The target is thioredoxin from unclassified Methanosarcinaceae: MSLELIDFSATWCGPCRMQKPILDELEKKYADKVNFRVVDIDELPDMARAFNIHAVPTLVVLVDGKEVSRFVGVSSKEKLETEIGKYL

The starting design is a 66-residue minibinder: GLIEDFKKEVVEMAKEVDSELELFIKFQEIFDRYRDNLTSEDDIVLLEDYYNPIYNYVLREVVLKQ

Predicted structure:
């Protein structure tokens, strides 16, 4: 079973800069259980299209490659920890 | 309509914030409230399509001009 969190982001995105330190904290805490990935929607537009990304940041939680939840906009550490915890 | 109402509310909020940090927090709170009240996927997608353009507009035209 794999657990992945994808951060869909862009260089022009102010809110993405606010999300980054939260994700850095989570990665330090959960790196051995959760795969963290950043996808720039301008560099990988086909991937952004495949996930129907309409805003950045958007965080997508995948279990065994299947999306189980998403968060559009800036999400708190607590909100993300609660969601990740469902699958640990 | 939906986008006009959302934009009007965030513009009014932005007149009262003093920093980009405060803008992020309050903008997201308003966005979440609008999204959580929608049941139509088309309306949710429409609102999401305007997240970044409206955030950038409000930062540039309201917050940074104060």
């Amino acid at each position: 079973m794999s657990l992945e969190l994808i951060d869909f982001s862009a260089t022009w995105c102010g809110p993405c800069r606010m999300q980054k330190p939260i994700l850095d904290e989570l990665e330090k805490k959960y790196a051995d259980k959760v795969n963290f990935r950043v996808v720039d929607i301008d560099e990988l537009p086909d991937m952004a299209r495949a996930f129907n990304i309409h805003a950045v940041p958007t965080l997508v939680v995948l279990v065994d490659g299947k999306e189980v939840s998403r968060f559009v906009g800036v999400s708190s550490k607590e909100k993300l920890e609660t969601e990740i915890g469902k699958y640990l | 309509g939906l986008i006009e109402d959302f934009k009007k509310e965030v513009v009014e909020m932005a007149k009262e914030v003093d920093s980009e940090l405060e803008l992020f927090i309050k903008f997201q709170e308003i966005f979440d409230r609008y999204r959580d009240n929608l049941t139509s996927e088309d309306d949710i997608v429409l609102l999401e399509d305007y997240y970044n353009p409206i955030y950038n507009y409000v930062l540039r035209e309201v917050v940074l001009k104060q």

The site on the target is a largely nonpolar surface made of Trp12 and Cys13, the helical residues Gly14, Pro15 and Met18, the loop from His54 to Val56, and the stretch from Val72 to Val74, with Lys79 alongside. Every structure and binding outcome described here comes from a prediction model, and none has been measured.

The binder meets this surface with its second and third helices. On helix 2, Phe24 lies against the target's Pro15 and Met18, Gln28 hydrogen-bonds to the backbone of Val72 and Val74, Phe31 rests on Val72, and Arg35 sits near the like-charged Lys79. On helix 3, Val45 and Asp49 meet the target's His54, Glu48 touches Val72, Tyr51 covers Pro15, Ala55 and Gly73, Asn52 hydrogen-bonds to the backbone of Val56, and Tyr55 leans on Pro15.

The first variant, p.Glu16Arg, scores level with the starting design. Position 16 is on the binder's first helix, where neither side chain keeps a lasting contact with the target, which probably explains why reversing the charge matters so little. Glu16 stays.

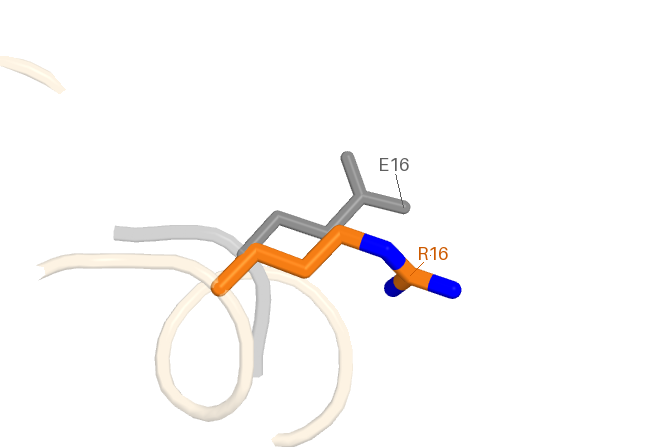
The p.Glu16Arg substitution, with no target residue near enough to draw; close-ups show the old side chain in gray, the new one in orange and target residues in blue. Dashes in these pictures mark polar contacts in a single prediction; the text goes by what most predictions agree on, which may be fewer bonds.

With p.Glu48Ala, the modelled interface deteriorates. Glu48 on helix 3 reaches the target's Val72, whereas alanine only grazes His54 and Ala55. The carbons of a glutamate can cover a nonpolar neighbor, and a lone methyl group seems too short to do so. The substitution is dropped.

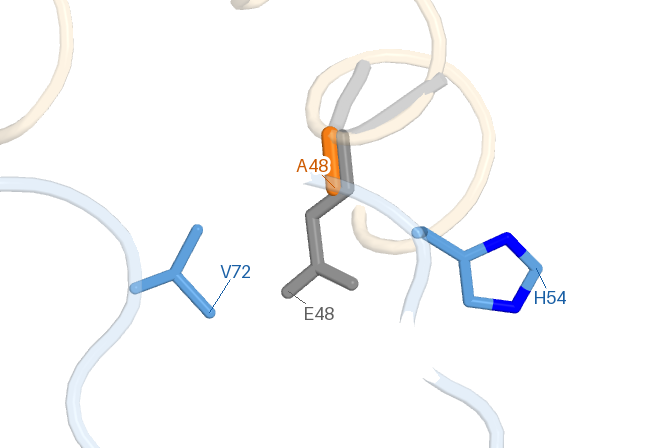
Position 48 in p.Glu48Ala, with the target's His54 and Val72.

The predicted effect of p.Gln28Glu/p.Asn52Arg is strongly negative. Both original amides hydrogen-bond to the target's backbone, and without them the model cannot place the binder reliably. Glutamate lacks glutamine's hydrogen-bond donor, and arginine is far longer than the asparagine that fits against the target's Trp12 and Val56. Either could be responsible, and neither is kept.

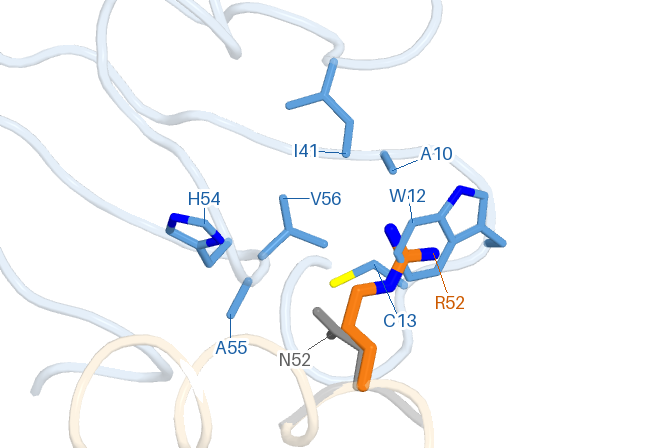
The p.Asn52Arg substitution, overlaid on the earlier pose, near the target's Trp12, Cys13, Ala55 and Val56.

On its own, p.Gln28Tyr scores far below the starting design. Gln28 lies along the target's Gly73 and Val74 while bonding to the backbone of Val72 and Val74; with tyrosine, no dependable binding arrangement emerges. A bulky ring probably cannot reproduce the amide's close fit against the main chain, so glutamine remains.

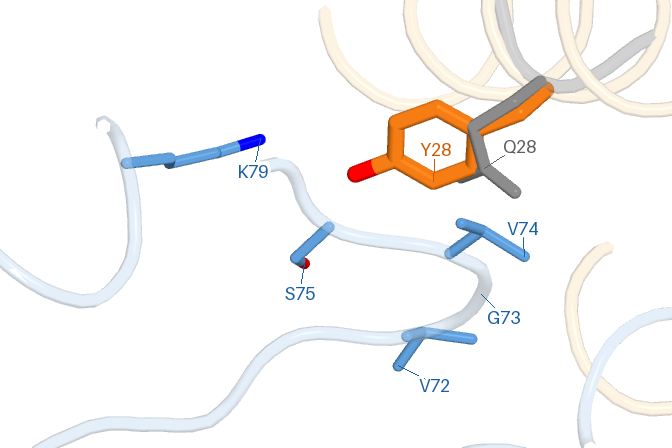
The p.Gln28Tyr substitution, overlaid on the earlier pose, beside target residues Val72 to Ser75 and Lys79.

The variant p.Asn52Leu is much less likely to bind, by the model. Leucine is close to asparagine in size and might suit the target's Trp12 and Val56, but it cannot hydrogen-bond to the Val56 backbone, and the binder's placement becomes uncertain. This suggests that a backbone group covered by the binder needs a polar partner. Asn52 is retained.

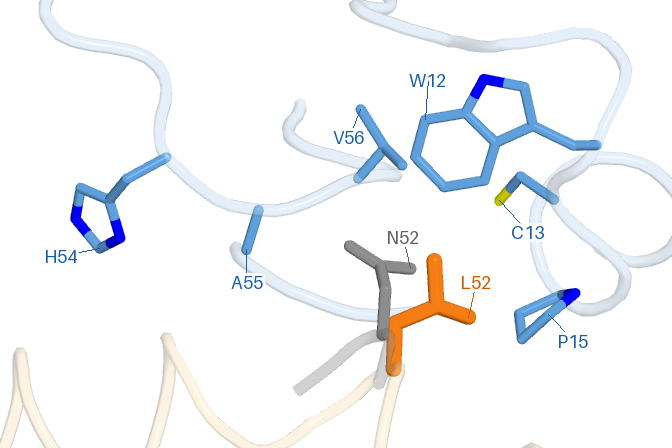
Position 52 in p.Asn52Leu, with the target's Trp12, Cys13, Pro15 and His54 to Val56.

With p.Leu21Glu/p.Val45Ile, the modelled interface improves. Leu21 on helix 2 only brushes the target's Met18, and glutamate makes no lasting contact there. Ile45 rests against His54 as valine did, with one more carbon to offer. A fuller fit at His54 or a more polar exposed edge could account for the gain, but the pair cannot be separated. Both are carried forward as the best design so far.

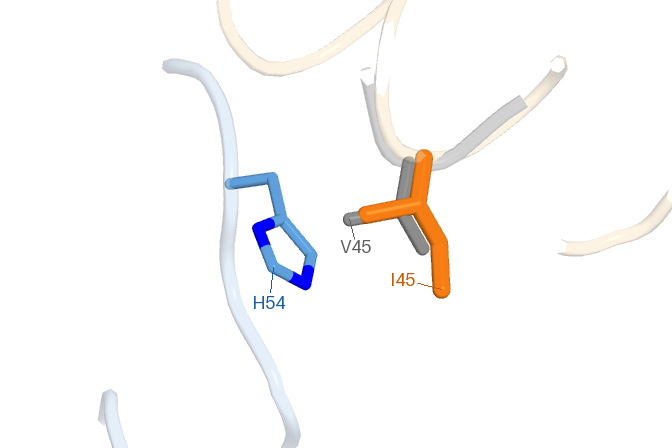
The p.Val45Ile substitution beside the target's His54.

The predicted effect of p.Glu4Met/p.Lys26Gly is neutral. Neither position, on helices 1 and 2 respectively, engages the target before or after the change. Glycine generally weakens helices, but no cost is apparent in this pair. The best design so far is unchanged.

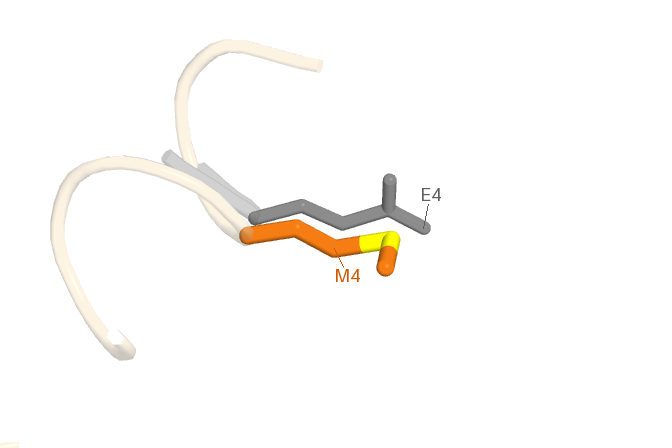
The p.Glu4Met substitution, with no target residue close enough to appear.

The pair p.Phe24Arg/p.Glu48Ile is expected to hurt badly. In the best design so far, Phe24 sits against the target's Met18 and Val74, and Glu48 against Val72; the variant has no trustworthy position on the target. Arginine brings a charge to a greasy patch, and isoleucine changes the shape presented to Val72. Their separate contributions are unknown, and both are discarded.

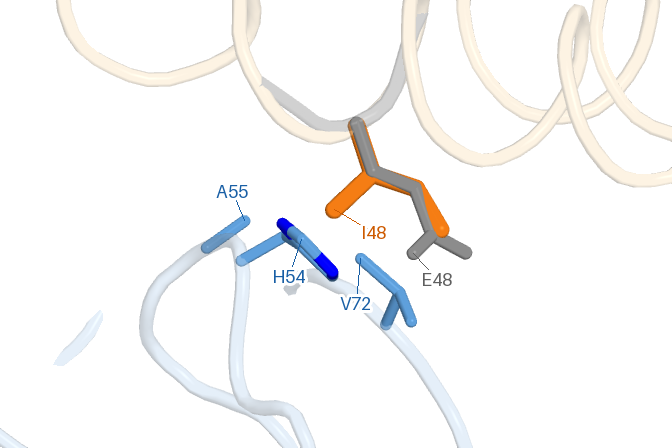
The p.Glu48Ile substitution, overlaid on the earlier pose, with the target's His54, Ala55 and Val72.

For p.Phe24Lys/p.Tyr51His, the predicted effect is strongly negative, and the model is unsure where the binder sits. Lysine puts a charge where Phe24 met the target's Met18 and Val74, while histidine offers a smaller, more polar ring than Tyr51 laid over Ala55 and Gly73. Lost nonpolar coverage at either place is a plausible cause. Neither substitution is adopted.

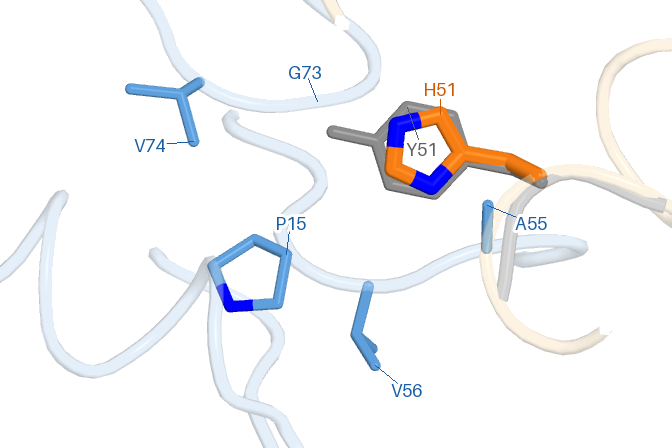
The p.Tyr51His substitution, overlaid on the earlier pose, among the target's Pro15, Ala55, Val56, Gly73 and Val74.

The variant p.Gln28Leu scores far below the best design so far. Leucine is similar to glutamine in bulk but cannot form its hydrogen bonds to the backbone of the target's Val72 and Val74, and no convincing complex results. Together with the tyrosine variant, this points to the amide itself as what matters. Gln28 stays.

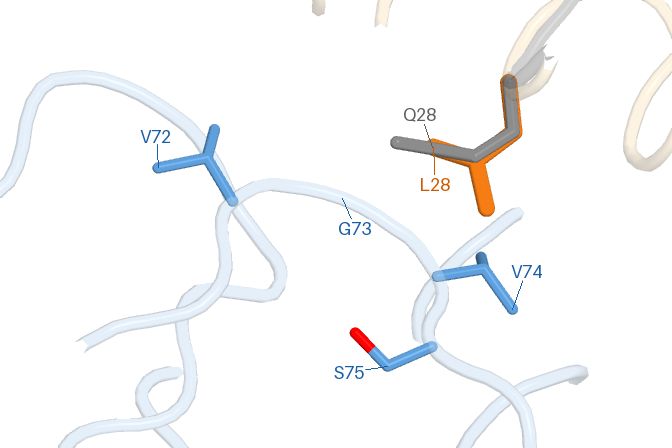
The p.Gln28Leu substitution, overlaid on the earlier pose, along target residues Val72 to Ser75.

The substitution p.Phe24Leu makes the design more likely to bind, by the model. Phenylalanine touches the target's Met18 and Val74, and leucine keeps both while also reaching Pro15. The smaller, branched side chain appears to nestle among these nonpolar residues better than a flat ring does. Leu24 is carried forward, and this variant becomes the best design so far.

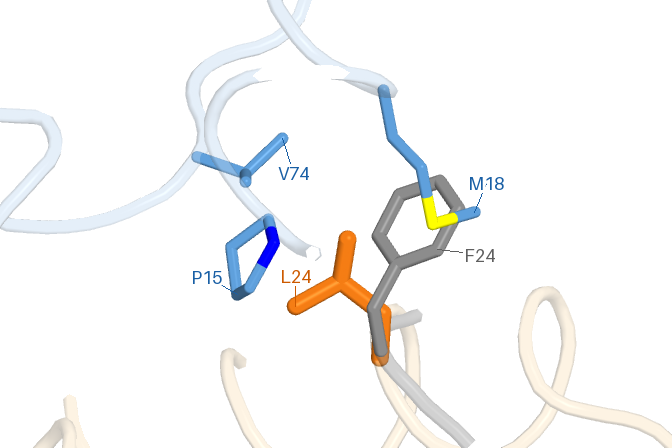
Position 24 in p.Phe24Leu, with the target's Pro15, Met18 and Val74.

With p.Gln28Ile/p.Tyr51Asn, the modelled interface deteriorates sharply, and the binder's location is left in doubt. Isoleucine removes the amide that bonds to the target's backbone, and asparagine removes the ring covering Ala55 and Gly73. Since substitutions at 28 alone already produce losses this large, the result says little about position 51. Both are set aside.

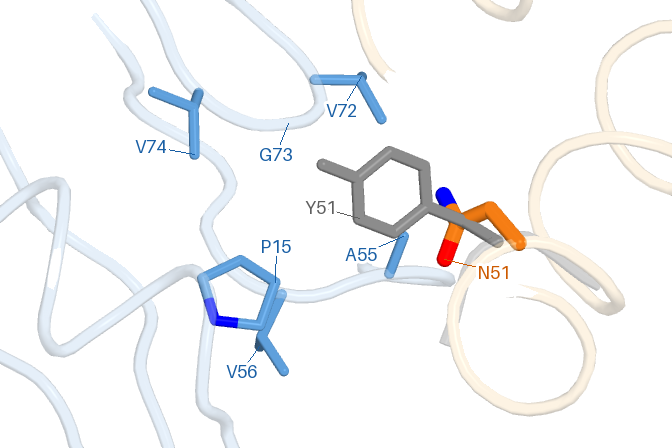
The p.Tyr51Asn substitution, overlaid on the earlier pose, near the target's Pro15, Ala55, Val56 and Val72 to Val74.

The variant p.Arg35Trp/p.Asp49Thr scores on a par with the best design so far. At the end of helix 2, tryptophan only skims the target's Val72, as arginine does. Thr49 gives up the aspartate's hydrogen bond to His54 and keeps just a faint contact. That bond may contribute little, although the two changes could offset each other. Neither is carried forward.

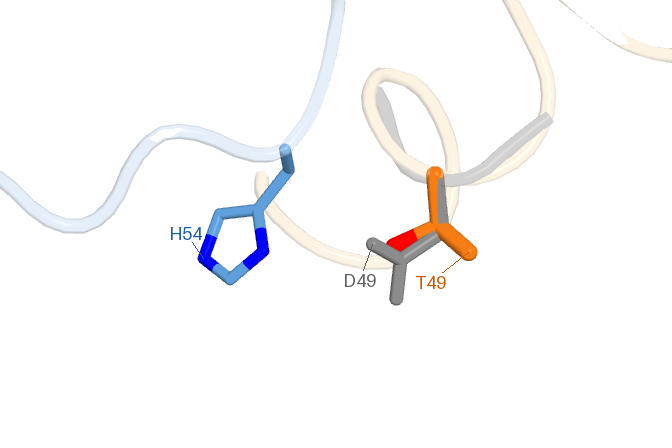
The p.Asp49Thr substitution next to the target's His54.

The predicted effect of p.Leu24Ile/p.Tyr55Leu is negative. Ile24 keeps the target's Pro15 and Met18 but loses Val74, while the binder's Ile25 gains a contact with Met18. Leu55 still touches Pro15, as tyrosine did. The cost may lie in the missing Val74 contact or the smaller side chain at 55, and this pair cannot tell them apart. Leu24 and Tyr55 remain.

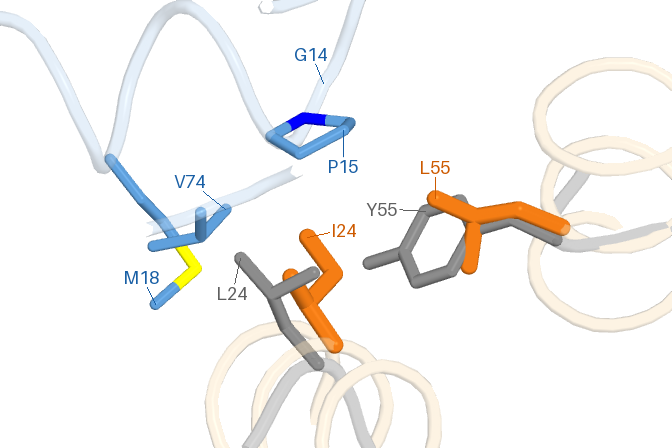
Both positions in p.Leu24Ile/p.Tyr55Leu, with the target's Gly14, Pro15, Met18 and Val74.

The variant p.Asp32Gly is far less likely to bind, by the model. In the best design so far, Asp32 on helix 2 forms a salt bridge with the target's Lys79. Glycine makes no lasting contact, and the binder docks differently. The lost charge pair is a likely cause, though glycine may also loosen the helix just one turn from Gln28. Aspartate is kept.

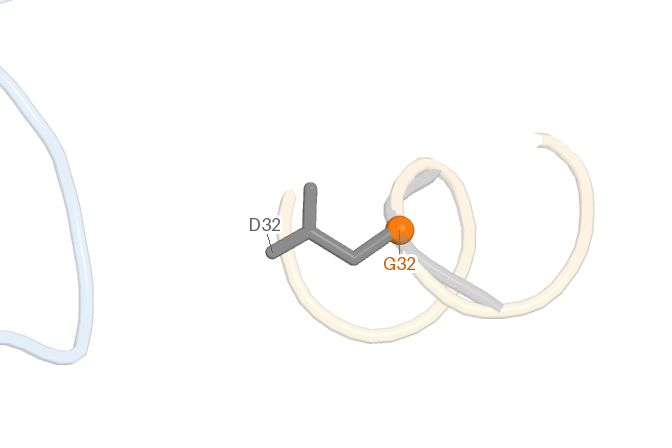
The p.Asp32Gly substitution, with the old binder overlaid on the new pose and no target residue near enough to draw.

With p.Glu21Phe/p.Glu48Met, the modelled interface holds steady. Phe21 makes only glancing contact with the target's Met18, like the glutamate it replaces. Met48 preserves the Val72 contact and adds His54. Set beside the alanine result, this suggests that reaching Val72 matters more at 48 than carrying a charge, with the caveat that two positions change. Both glutamates stay.

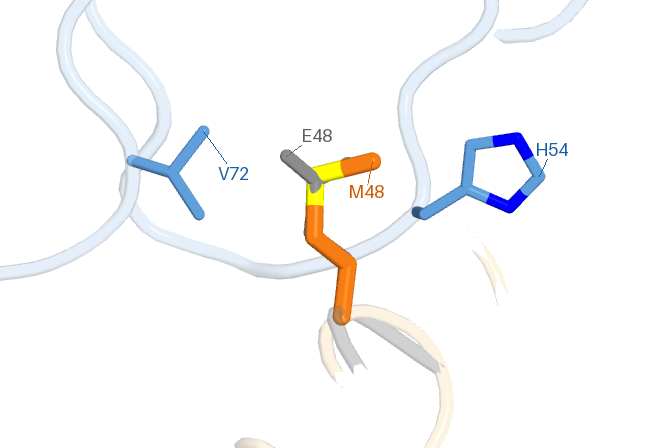
The p.Glu48Met substitution with the target's His54 and Val72.

The substitution p.Asp49Arg is expected neither to help nor to hurt. Arginine still lies against the target's His54 but lacks the aspartate's hydrogen bond. As with threonine, the loss has no evident cost, so this position on helix 3 appears tolerant even of a charge reversal. The best design so far keeps Asp49.

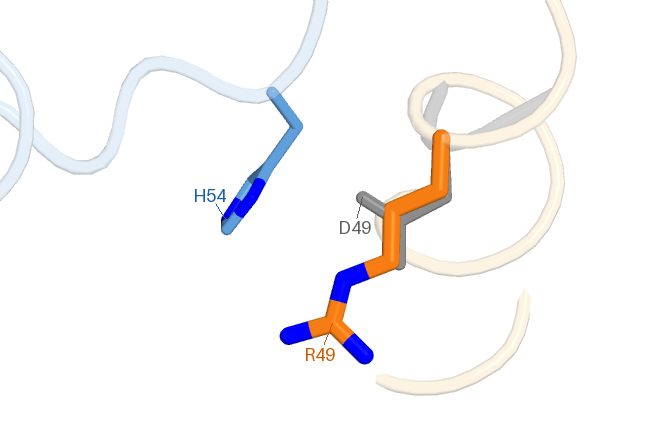
Position 49 in p.Asp49Arg, beside the target's His54.

The variant p.Glu48Asp scores about even with the best design so far. Although one carbon shorter, aspartate still reaches the target's Val72, and the binder's Arg35 now settles against that residue too. Val72 stays covered, which may explain why this shortening is tolerated when alanine is not. Glu48 is left in place.

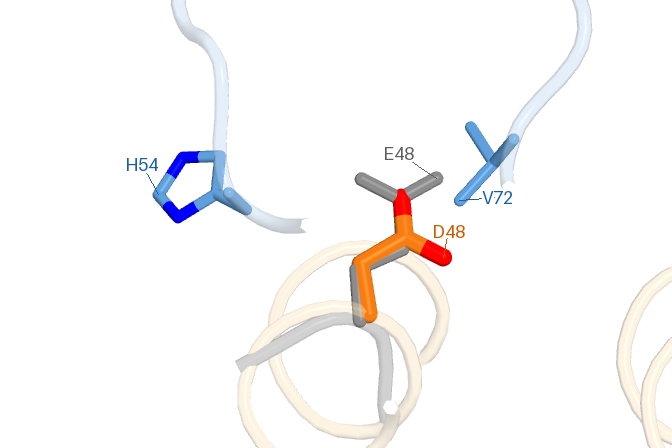
Position 48 in p.Glu48Asp, with the target's His54 and Val72.

Made alone, p.Tyr55Leu has a strongly negative predicted effect. Leucine still touches the target's Pro15, but the binder's Leu24 loses Val74. Aromatic rings stack well against proline, and tyrosine may thereby hold both helices in position. This substitution could account for the earlier loss when it was paired with Ile24, though the contacts do not explain why that loss was smaller. Tyr55 is retained.

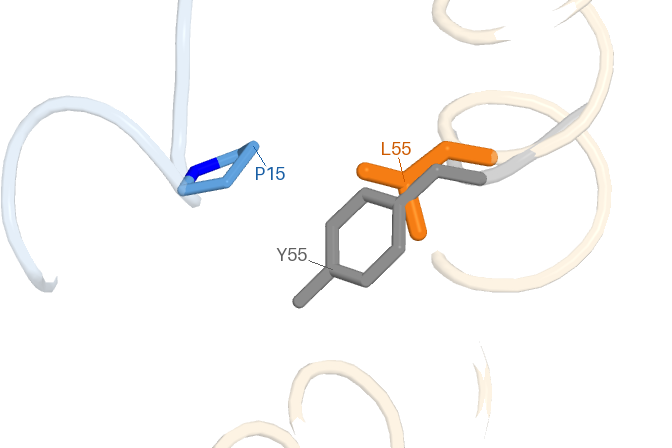
Position 55 in p.Tyr55Leu, against the target's Pro15.

The best design overall carries p.Leu21Glu/p.Phe24Leu/p.Val45Ile and scores far above the starting design, with a confidently predicted interface: GLIEDFKKEVVEMAKEVDSEEELLIKFQEIFDRYRDNLTSEDDIILLEDYYNPIYNYVLREVVLKQ

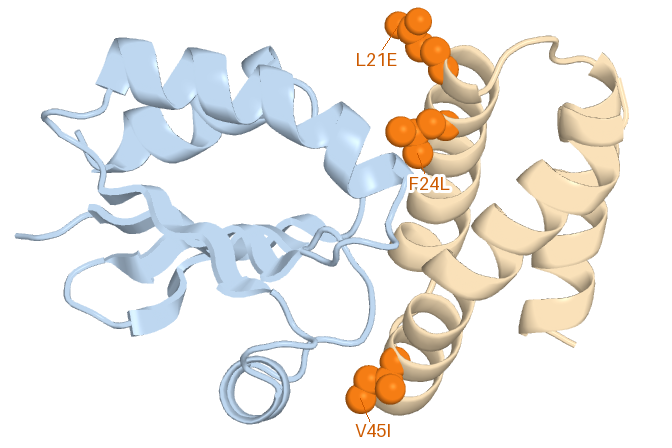
The final complex, with the target in pale blue, the binder in pale orange and the side chains that differ from the start as orange spheres.

For this target, the predictions favor a binder that pairs exposed backbone with amide side chains and surrounds them with well-fitted nonpolar contacts. Gln28 serves the backbone of the target's Val72 and Val74, and Asn52 that of Val56; every variant replacing either fares far worse in the model. Binder position 24 favors leucine over phenylalanine among the target's Pro15, Met18 and Val74. Position 55 favors tyrosine over leucine against Pro15, and position 32 favors aspartate over glycine opposite Lys79.

Binder position 48 appears to need a side chain that reaches the target's Val72, as glutamate, aspartate and methionine do. Tyr51 over Ala55 and Gly73 is worth keeping, though it is only ever changed alongside another residue, and Ile45 and Glu21 are likewise supported only as a pair. The binder's Phe31 on Val72 and Glu20 on Met18 also belong to the final interface but are untested. Position 49 seems permissive, as do 4, 16, 26 and 35 in the variants tried.

The predictions argue against replacing either amide, trimming 48 to alanine, putting glycine at 32 or exchanging the ring at 55 for leucine. A positive charge at 24 also looks unfavorable, although that evidence comes only from paired substitutions.